# Reading a nanobody interface on a YbaB/EbfC protein

The starting design is a 124-residue nanobody that sits against a YbaB/EbfC family nucleoid-associated protein from Glycomyces, touching it with all three CDR loops and some framework. Every structure and binding effect described here is predicted by computation, with nothing measured.

Target: MDFRGTDPEAAIERVAAWRARVDKMAADTRAMSERLEELRCTLGDPNRVVELTVDSGGMLLDLRFSERIRRIPPEEASRIVMETLGEARRRVSEETARVIGETMGEDSRAGQAIADRIRDRLVPAGPEGRR

Starting nanobody: QVQLQQSGGGLVQAGGSLRLSCAASGRTSGIYAMGWFRQAPGKEREFVGGIRWFDGSTTYADSVRGRFTISRDDAKATVYLQMNSLKPEDTAVYYCATRLGLLGPPRPEDYGIWGQGTQVTVSS

Here is the predicted structure of the unmutated complex.
């Protein structure tokens, strides 16, 4: 619409619509942040040797062993912990992506970029040469 | 996916006992806790008690504490609800449910997979 000769009421309506979109984006971002801040993943290994909890940043908040740890060689216990931690971080990464899609929109390029950065931090490629 | 199969239940005299079973099958490695709930006619479903899958620790609603005991059989992935000193007000459909250890602080909606329900009727 050409602004020359435009009804002042139509201009007011366009500004109001723009403000509504900005307000919605701000609300969506707050909803995303609140859900991510509450996000936890508690996961145990299949044999109930360890159970651990990570937050949305992948920080280990809790680590518990069962009595079964006593029958596990130390190197195997370490492997079980690291594998369980890796899987918990992967599940958090997936849930984070879902939360971002639900709050920011599935087609949001900004949302997708945020989700990709979080995944890269939580689930690194590994030691084999390329990261 | 986890599936829950309940068994036990029935009609019993006041003061009697029953044991309910809840067998989990499928991908049970993600279970955080198993809970027991009950729903009397015309009432909302209420929490009865629960057991942490990892270490077996239990919690109970005040109305059943001291009368009901939850236990588990690790090898069979099965939880039991032993109900003693039953009263007519314990009459309800009893449900077991899983709580998965994903997402957020514990909330009532965190029990996402439910058994089929078992009728318990306690007569005077």
């Amino acid at each position: 619409m050409d602004f020359r000769g435009t009804d002042p009421e139509a201009a007011i309506e366009r500004v109001a619509a723009w403000r509504a979109r900005v307000d919605k984006m701000a609300a969506d971002t707050r909803a995303m942040s609140e859900r991510l801040e509450e996000l936890r993943c508690t996961l145990g290994d299949p044999n109930r040797v360890v159970e651990l909890t990570v937050d949305s940043g992948g920080m280990l908040l809790d680590l518990r062993f069962s009595e079964r740890i006593r029958r596990i060689p130390p190197e195997e216990a370490s492997r079980i912990v690291m594998e369980t931690l890796g899987e918990a971080r992967r599940r958090v990464s997936e849930e984070t992506a879902r939360v971002i899609g639900e709050t920011m929109g599935e087609d949001s390029r900004a949302g997708q970029a945020i989700a990709d950065r979080i995944r890269d931090r939580l689930v690194p490629a590994g030691p084999e040469g390329r990261r | 996916q986890v599936q829950l199969q309940q068994s036990g239940g029935g009609l019993v005299q006041a003061g009697g006992s029953l044991r309910l079973s809840c067998a989990a099958s499928g991908r049970t490695s993600g279970i955080y806790a198993m809970g027991w709930f009950r729903q009397a006619p015309g009432k909302e479903r209420e929490f009865v008690g629960g057991i942490r899958w990892f270490d077996g620790s239990t919690t109970y609603a005040d109305s059943v504490r001291g009368r009901f005991t939850i236990s588990r059989d690790d090898a069979k992935a099965t939880v039991y609800l032993q109900m003693n000193s039953l009263k007519p007000e314990d009459t309800a459909v009893y449900y077991c449910a899983t709580r998965l250890g994903l997402l957020g602080p514990p909330r009532p909606e965190d029990y996402g997979i439910w058994g089929q329900g078992t009728q318990v009727t306690v007569s005077s």

Numbering runs sequentially along each chain, without an antibody scheme. The binder's CDR3 pairs backbone to backbone with the target's Arg40 and Thr42, while CDR2 covers the strands carrying the target's Glu51 and Arg64. Each mutant is made from, and compared with, the working design, meaning the best so far.

## CDR2 and the neighbouring loops

What happens with R52Q in CDR2? Affinity is expected to fall. The binder's Arg52 forms a salt bridge with the target's Glu51, despite lying near the like-charged Arg64. Neutral glutamine cannot supply that bridge, which may be why the mutant has no reliable pose.

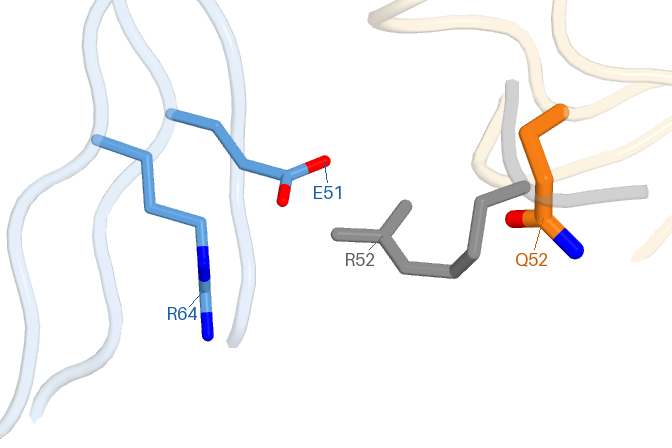
R52Q near the target's Glu51 and Arg64, with the old side chain gray, the new one orange and target residues blue. Throughout, dashed lines are the polar contacts of just the one model drawn; some don't hold up in repeat predictions, and the text doesn't count them.

How does Y32D in CDR1 fare together with L102F in CDR3? The pair is expected to reduce affinity. The binder's Tyr32 rests on the target's Thr42, and its Leu102 on Cys41. The mutant cannot be placed confidently, and neither replacement can be blamed alone.

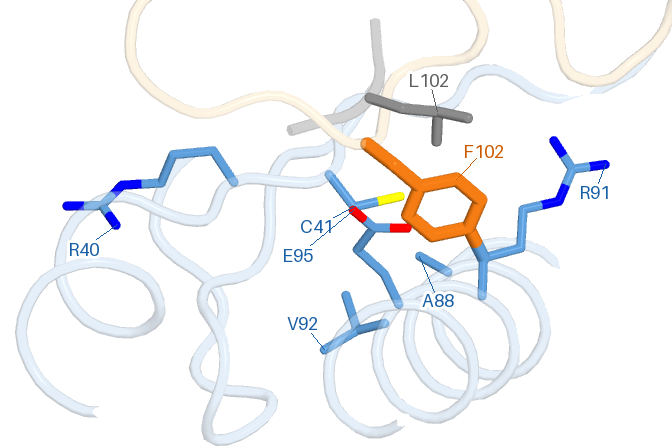
L102F amid the target's Arg40, Cys41, Ala88, Arg91, Val92 and Glu95.

What does one added hydroxyl, F54Y in CDR2, do? A large loss of affinity is predicted. The binder's Phe54 nestles against the target's Arg48 to Glu51 and Arg64 to Ser66. With tyrosine no dependable pose emerges, perhaps because this site lacks room or a partner for the hydroxyl.

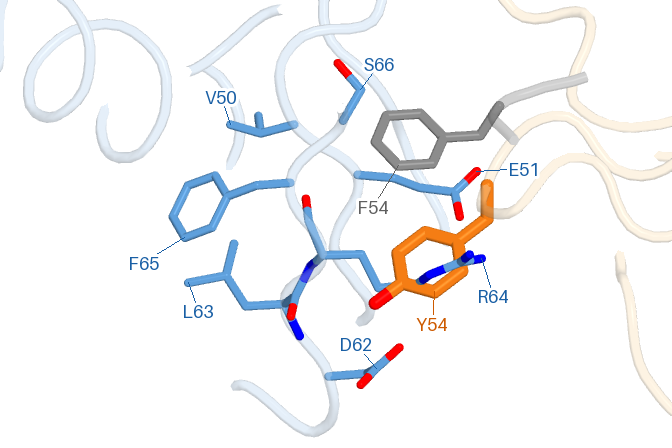
F54Y, laid onto the earlier pose, near the target's Val50, Glu51 and Asp62 to Ser66.

And Y32T combined with D55L in CDR2? Weaker binding is expected. The binder gives up both the ring lying on the target's Thr42 and the charge that pairs with Arg64. Either loss could explain why the pose becomes uncertain.

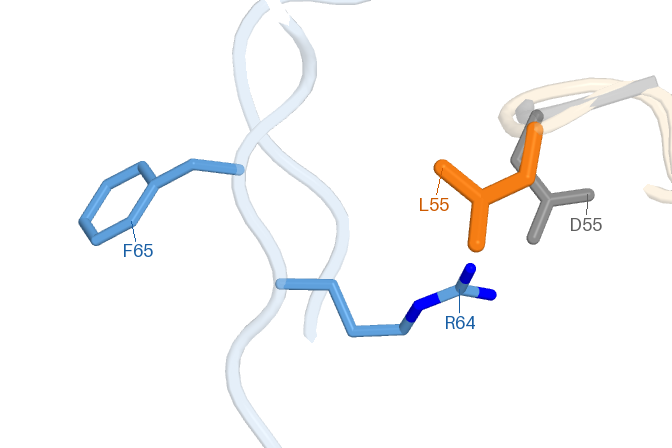
D55L, laid onto the earlier pose, beside the target's Arg64 and Phe65.

## CDR3 and the target helix

What follows from R99V in CDR3? It is expected to enhance affinity, and it enters the working design. The binder's Arg99 has no stable contact, and valine only grazes the target's Arg91, but the pose shifts. In CDR1, the backbones of Gly30 and Ile31 now hydrogen-bond to the target's Arg91 and Gly44, respectively, while the binder's Asp55 loses its bridge to Arg64. Removing a bulky positive residue may ease the approach to this arginine-bearing helix.

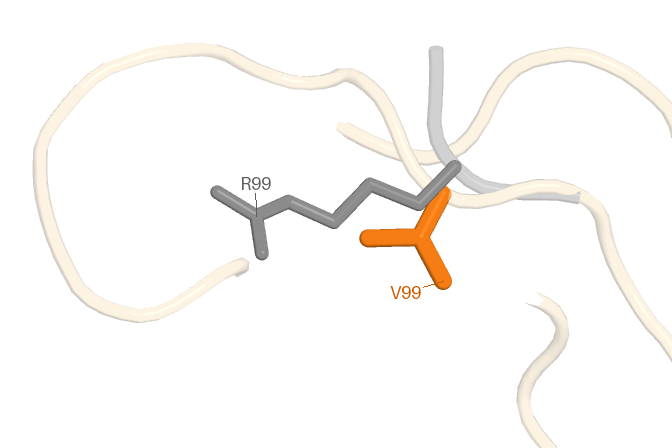
R99V, with the old binder laid onto the new pose and no target residue close enough to draw.

What about E109Q, further along CDR3? Predicted affinity rises, so this replacement is carried forward too. The binder's Glu109 has no steady partner, whereas glutamine lies against the target's Arg98. A neutral amide plausibly suits a helix face where that arginine is flanked by Glu95 and Glu102.

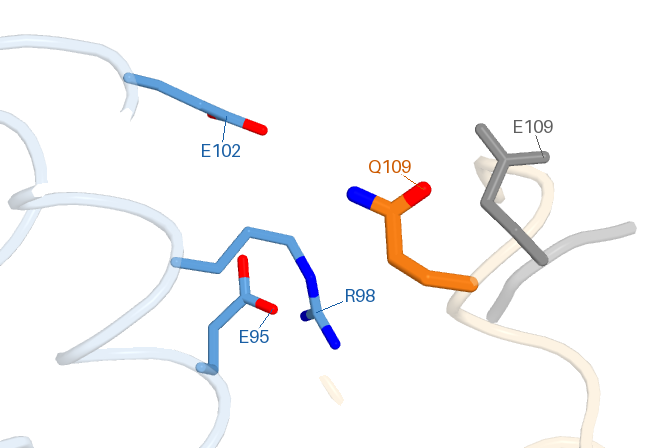
E109Q near the target's Glu95, Arg98 and Glu102.

## The CDR1 and CDR2 surfaces

Does swapping isomers, I31L in CDR1, matter? It is expected to reduce affinity sharply. The binder's Ile31 makes a backbone hydrogen bond with the target's Gly44, but leucine holds no lasting contact. The pose shifts, and the binder's Ser29 and Gly30 lose their bonds to the target's Glu87 and Arg91. Isoleucine's branching close to the backbone may keep the loop in shape.

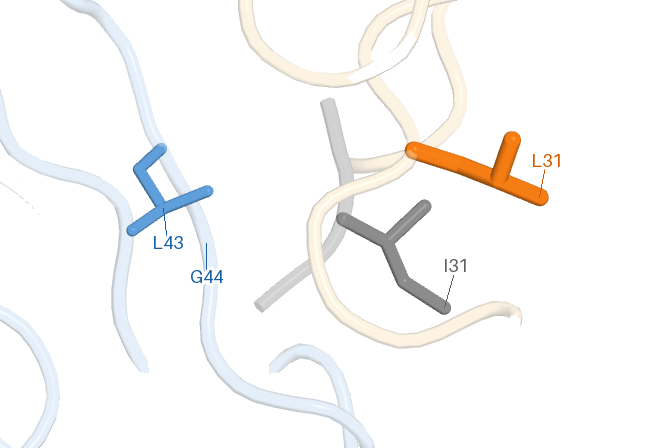
I31L beside the target's Leu43 and Gly44.

What comes of F54S in CDR2? Affinity is expected to stay about the same, and the working design keeps phenylalanine. Serine retains none of the ring's packing around the target's Val50 and Phe65, and the binder adopts a different pose. The contacts do not explain the even result, which says little about whether the original pose can spare the ring.

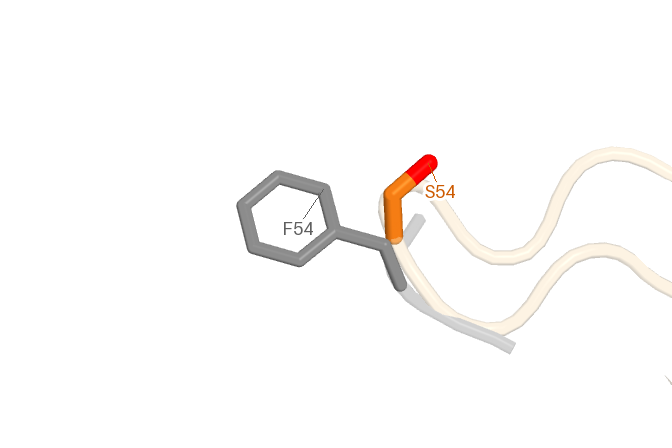
F54S, with the old binder laid onto the new pose and no target residue close enough to draw.

## Along the helix face

How does Q109K in CDR3 turn out? The prediction is a steep drop in affinity. The binder's Gln109 rests on the target's Arg98, while lysine finds no stable partner, possibly because that arginine repels it. Of the three residues tried here, the uncharged one is favored.

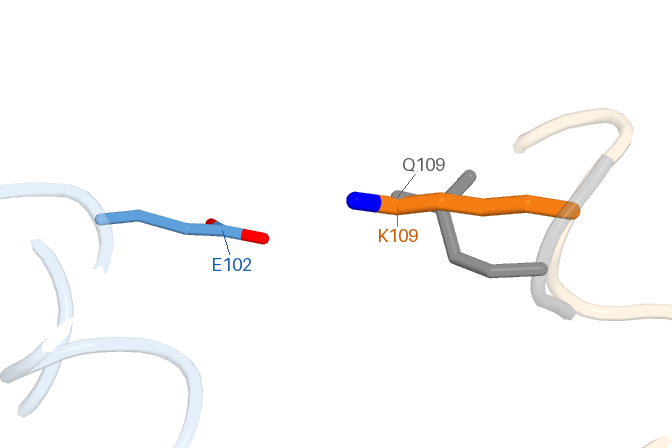
Q109K, with the old binder laid onto the new pose, near the target's Glu102.

What is the effect of L100Q, also in CDR3? Affinity is expected to decline. The binder's Leu100 packs against the target's Arg91, and glutamine loses that contact. CDR1's hydrogen bonds to the target's Glu87 and Arg91 vanish too, suggesting that leucine helps seat both loops on the helix.

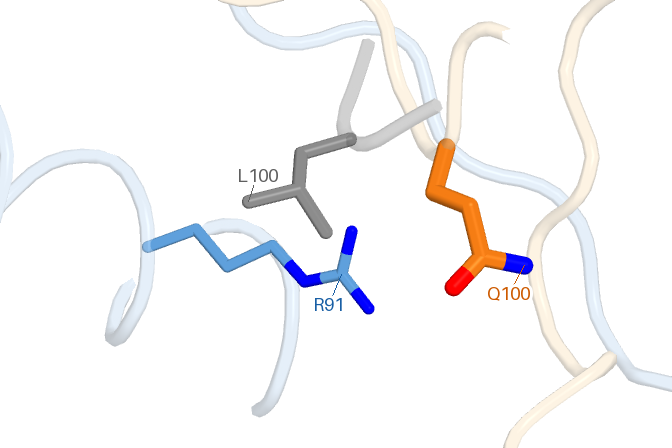
L100Q beside the target's Arg91.

## The strands around Thr42 and Glu51

Where does R52N in CDR2 lead? It is expected to reduce affinity. Short, neutral asparagine just brushes the target's Glu51, where arginine makes a salt bridge. As with glutamine, the missing positive charge is a likely cause.

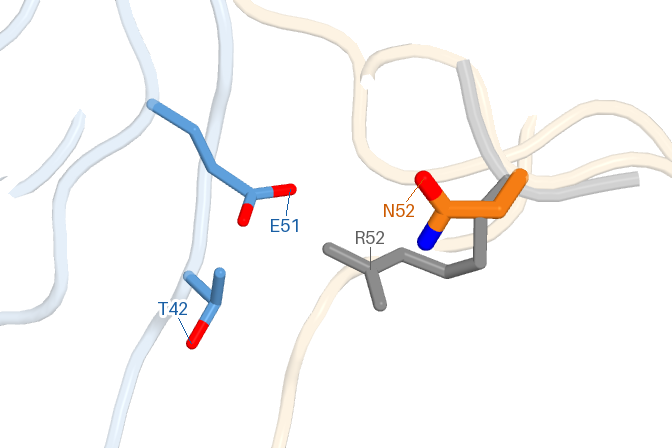
R52N near the target's Thr42 and Glu51.

And Y32L in CDR1? Much weaker binding is predicted. Without the binder's tyrosine against the target's Thr42, no convincing pose is found. All three mutants lacking this tyrosine fare worse, and this one isolates the position, suggesting that the broad ring offers more than hydrophobicity alone.

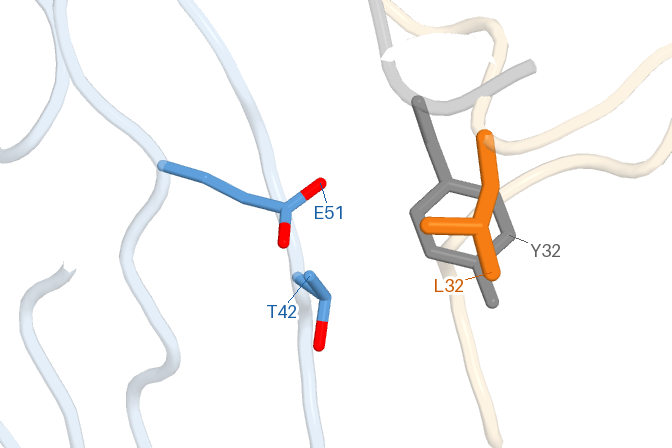
Y32L near the target's Thr42 and Glu51.

## Where strand and helix meet

How does L100M in CDR3 compare? It is expected to reduce affinity greatly. Like glutamine, methionine loses leucine's packing on the target's Arg91, and the same CDR1 hydrogen bonds disappear. Since both a polar and a nonpolar unbranched chain fall short, leucine's shape probably matters.

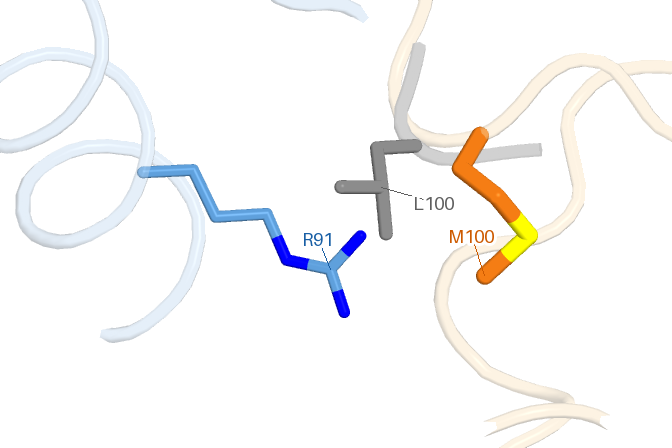
L100M beside the target's Arg91.

What happens when T28Q in CDR1 accompanies L102F in CDR3? Together they are expected to enhance affinity, and both join the working design. The binder's Gln28 rests on the target's Pro46, as threonine does. Leu102 touches the target's Cys41 and Glu95, but phenylalanine also reaches Leu39, Arg91 and Val92, and the binder's framework Asp74 gains a salt bridge to Arg68. Fuller packing between strand and helix is a plausible explanation, though neither replacement is tested alone.

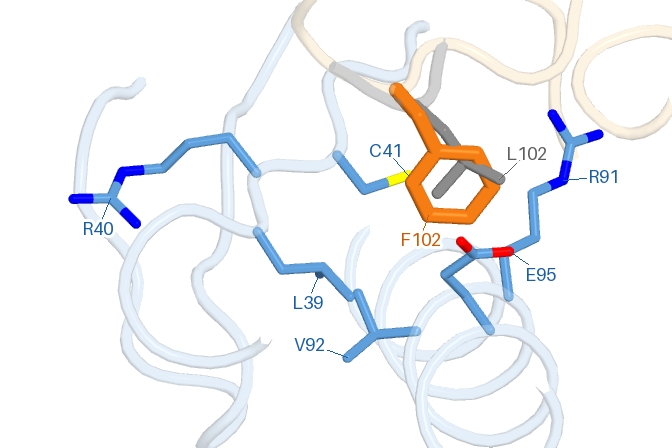
L102F amid the target's Leu39, Arg40, Cys41, Arg91, Val92 and Glu95.

What does L103V in CDR3 change? Expected affinity is essentially unchanged, and leucine stays. Both residues pack on the target's Arg40 and hydrogen-bond to it backbone to backbone, an interaction that need not depend on side-chain length.

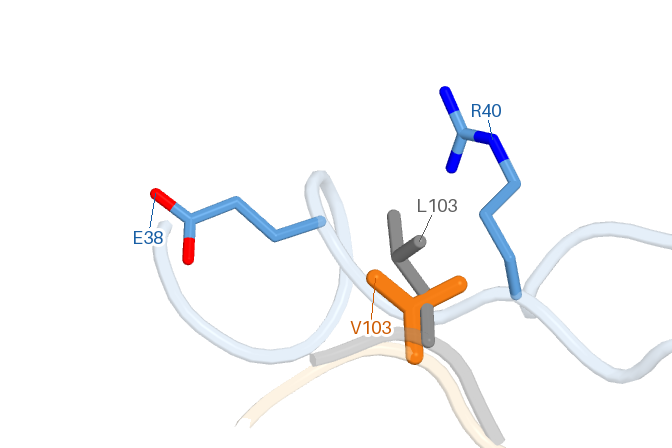
L103V near the target's Glu38 and Arg40.

## The whole interface

The best design overall carries T28Q, R99V, L102F and E109Q. It is expected to bind far better than the starting design, and its interface is modelled with confidence.

Final nanobody: QVQLQQSGGGLVQAGGSLRLSCAASGRQSGIYAMGWFRQAPGKEREFVGGIRWFDGSTTYADSVRGRFTISRDDAKATVYLQMNSLKPEDTAVYYCATVLGFLGPPRPQDYGIWGQGTQVTVSS

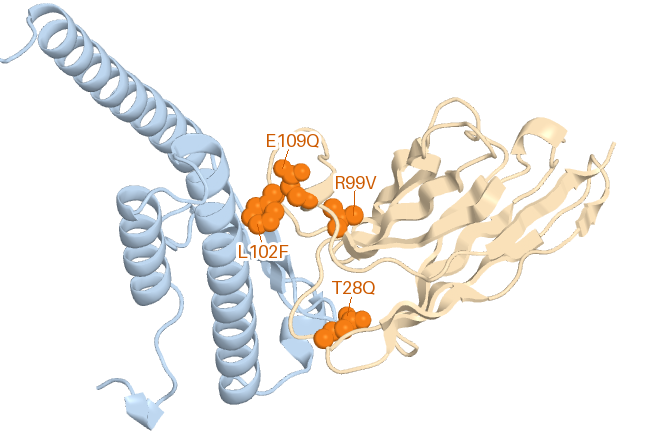
The final complex, with the target pale blue, the binder pale orange and side chains that differ from the start as orange spheres.

The predictions favor a binder that makes backbone hydrogen bonds to the target's Arg40, Thr42 and Gly44 while holding the helix at Glu87 and Arg91. On the binder, that calls for isoleucine at 31, tyrosine at 32 against Thr42, and leucine at 100 against Arg91. They also favor arginine at 52 for the target's Glu51, small uncharged valine at 99, and neutral glutamine at 109 against Arg98. Phenylalanine suits 54 in this pose and, alongside Gln28, suits 102, while 103 accepts leucine or valine.

The same predictions argue against neutral amides at 52, tyrosine at 54, charge at 109 and arginine at 99. They also discourage seemingly mild hydrophobic swaps at 31, 32 and 100, where this target appears to require a particular shape.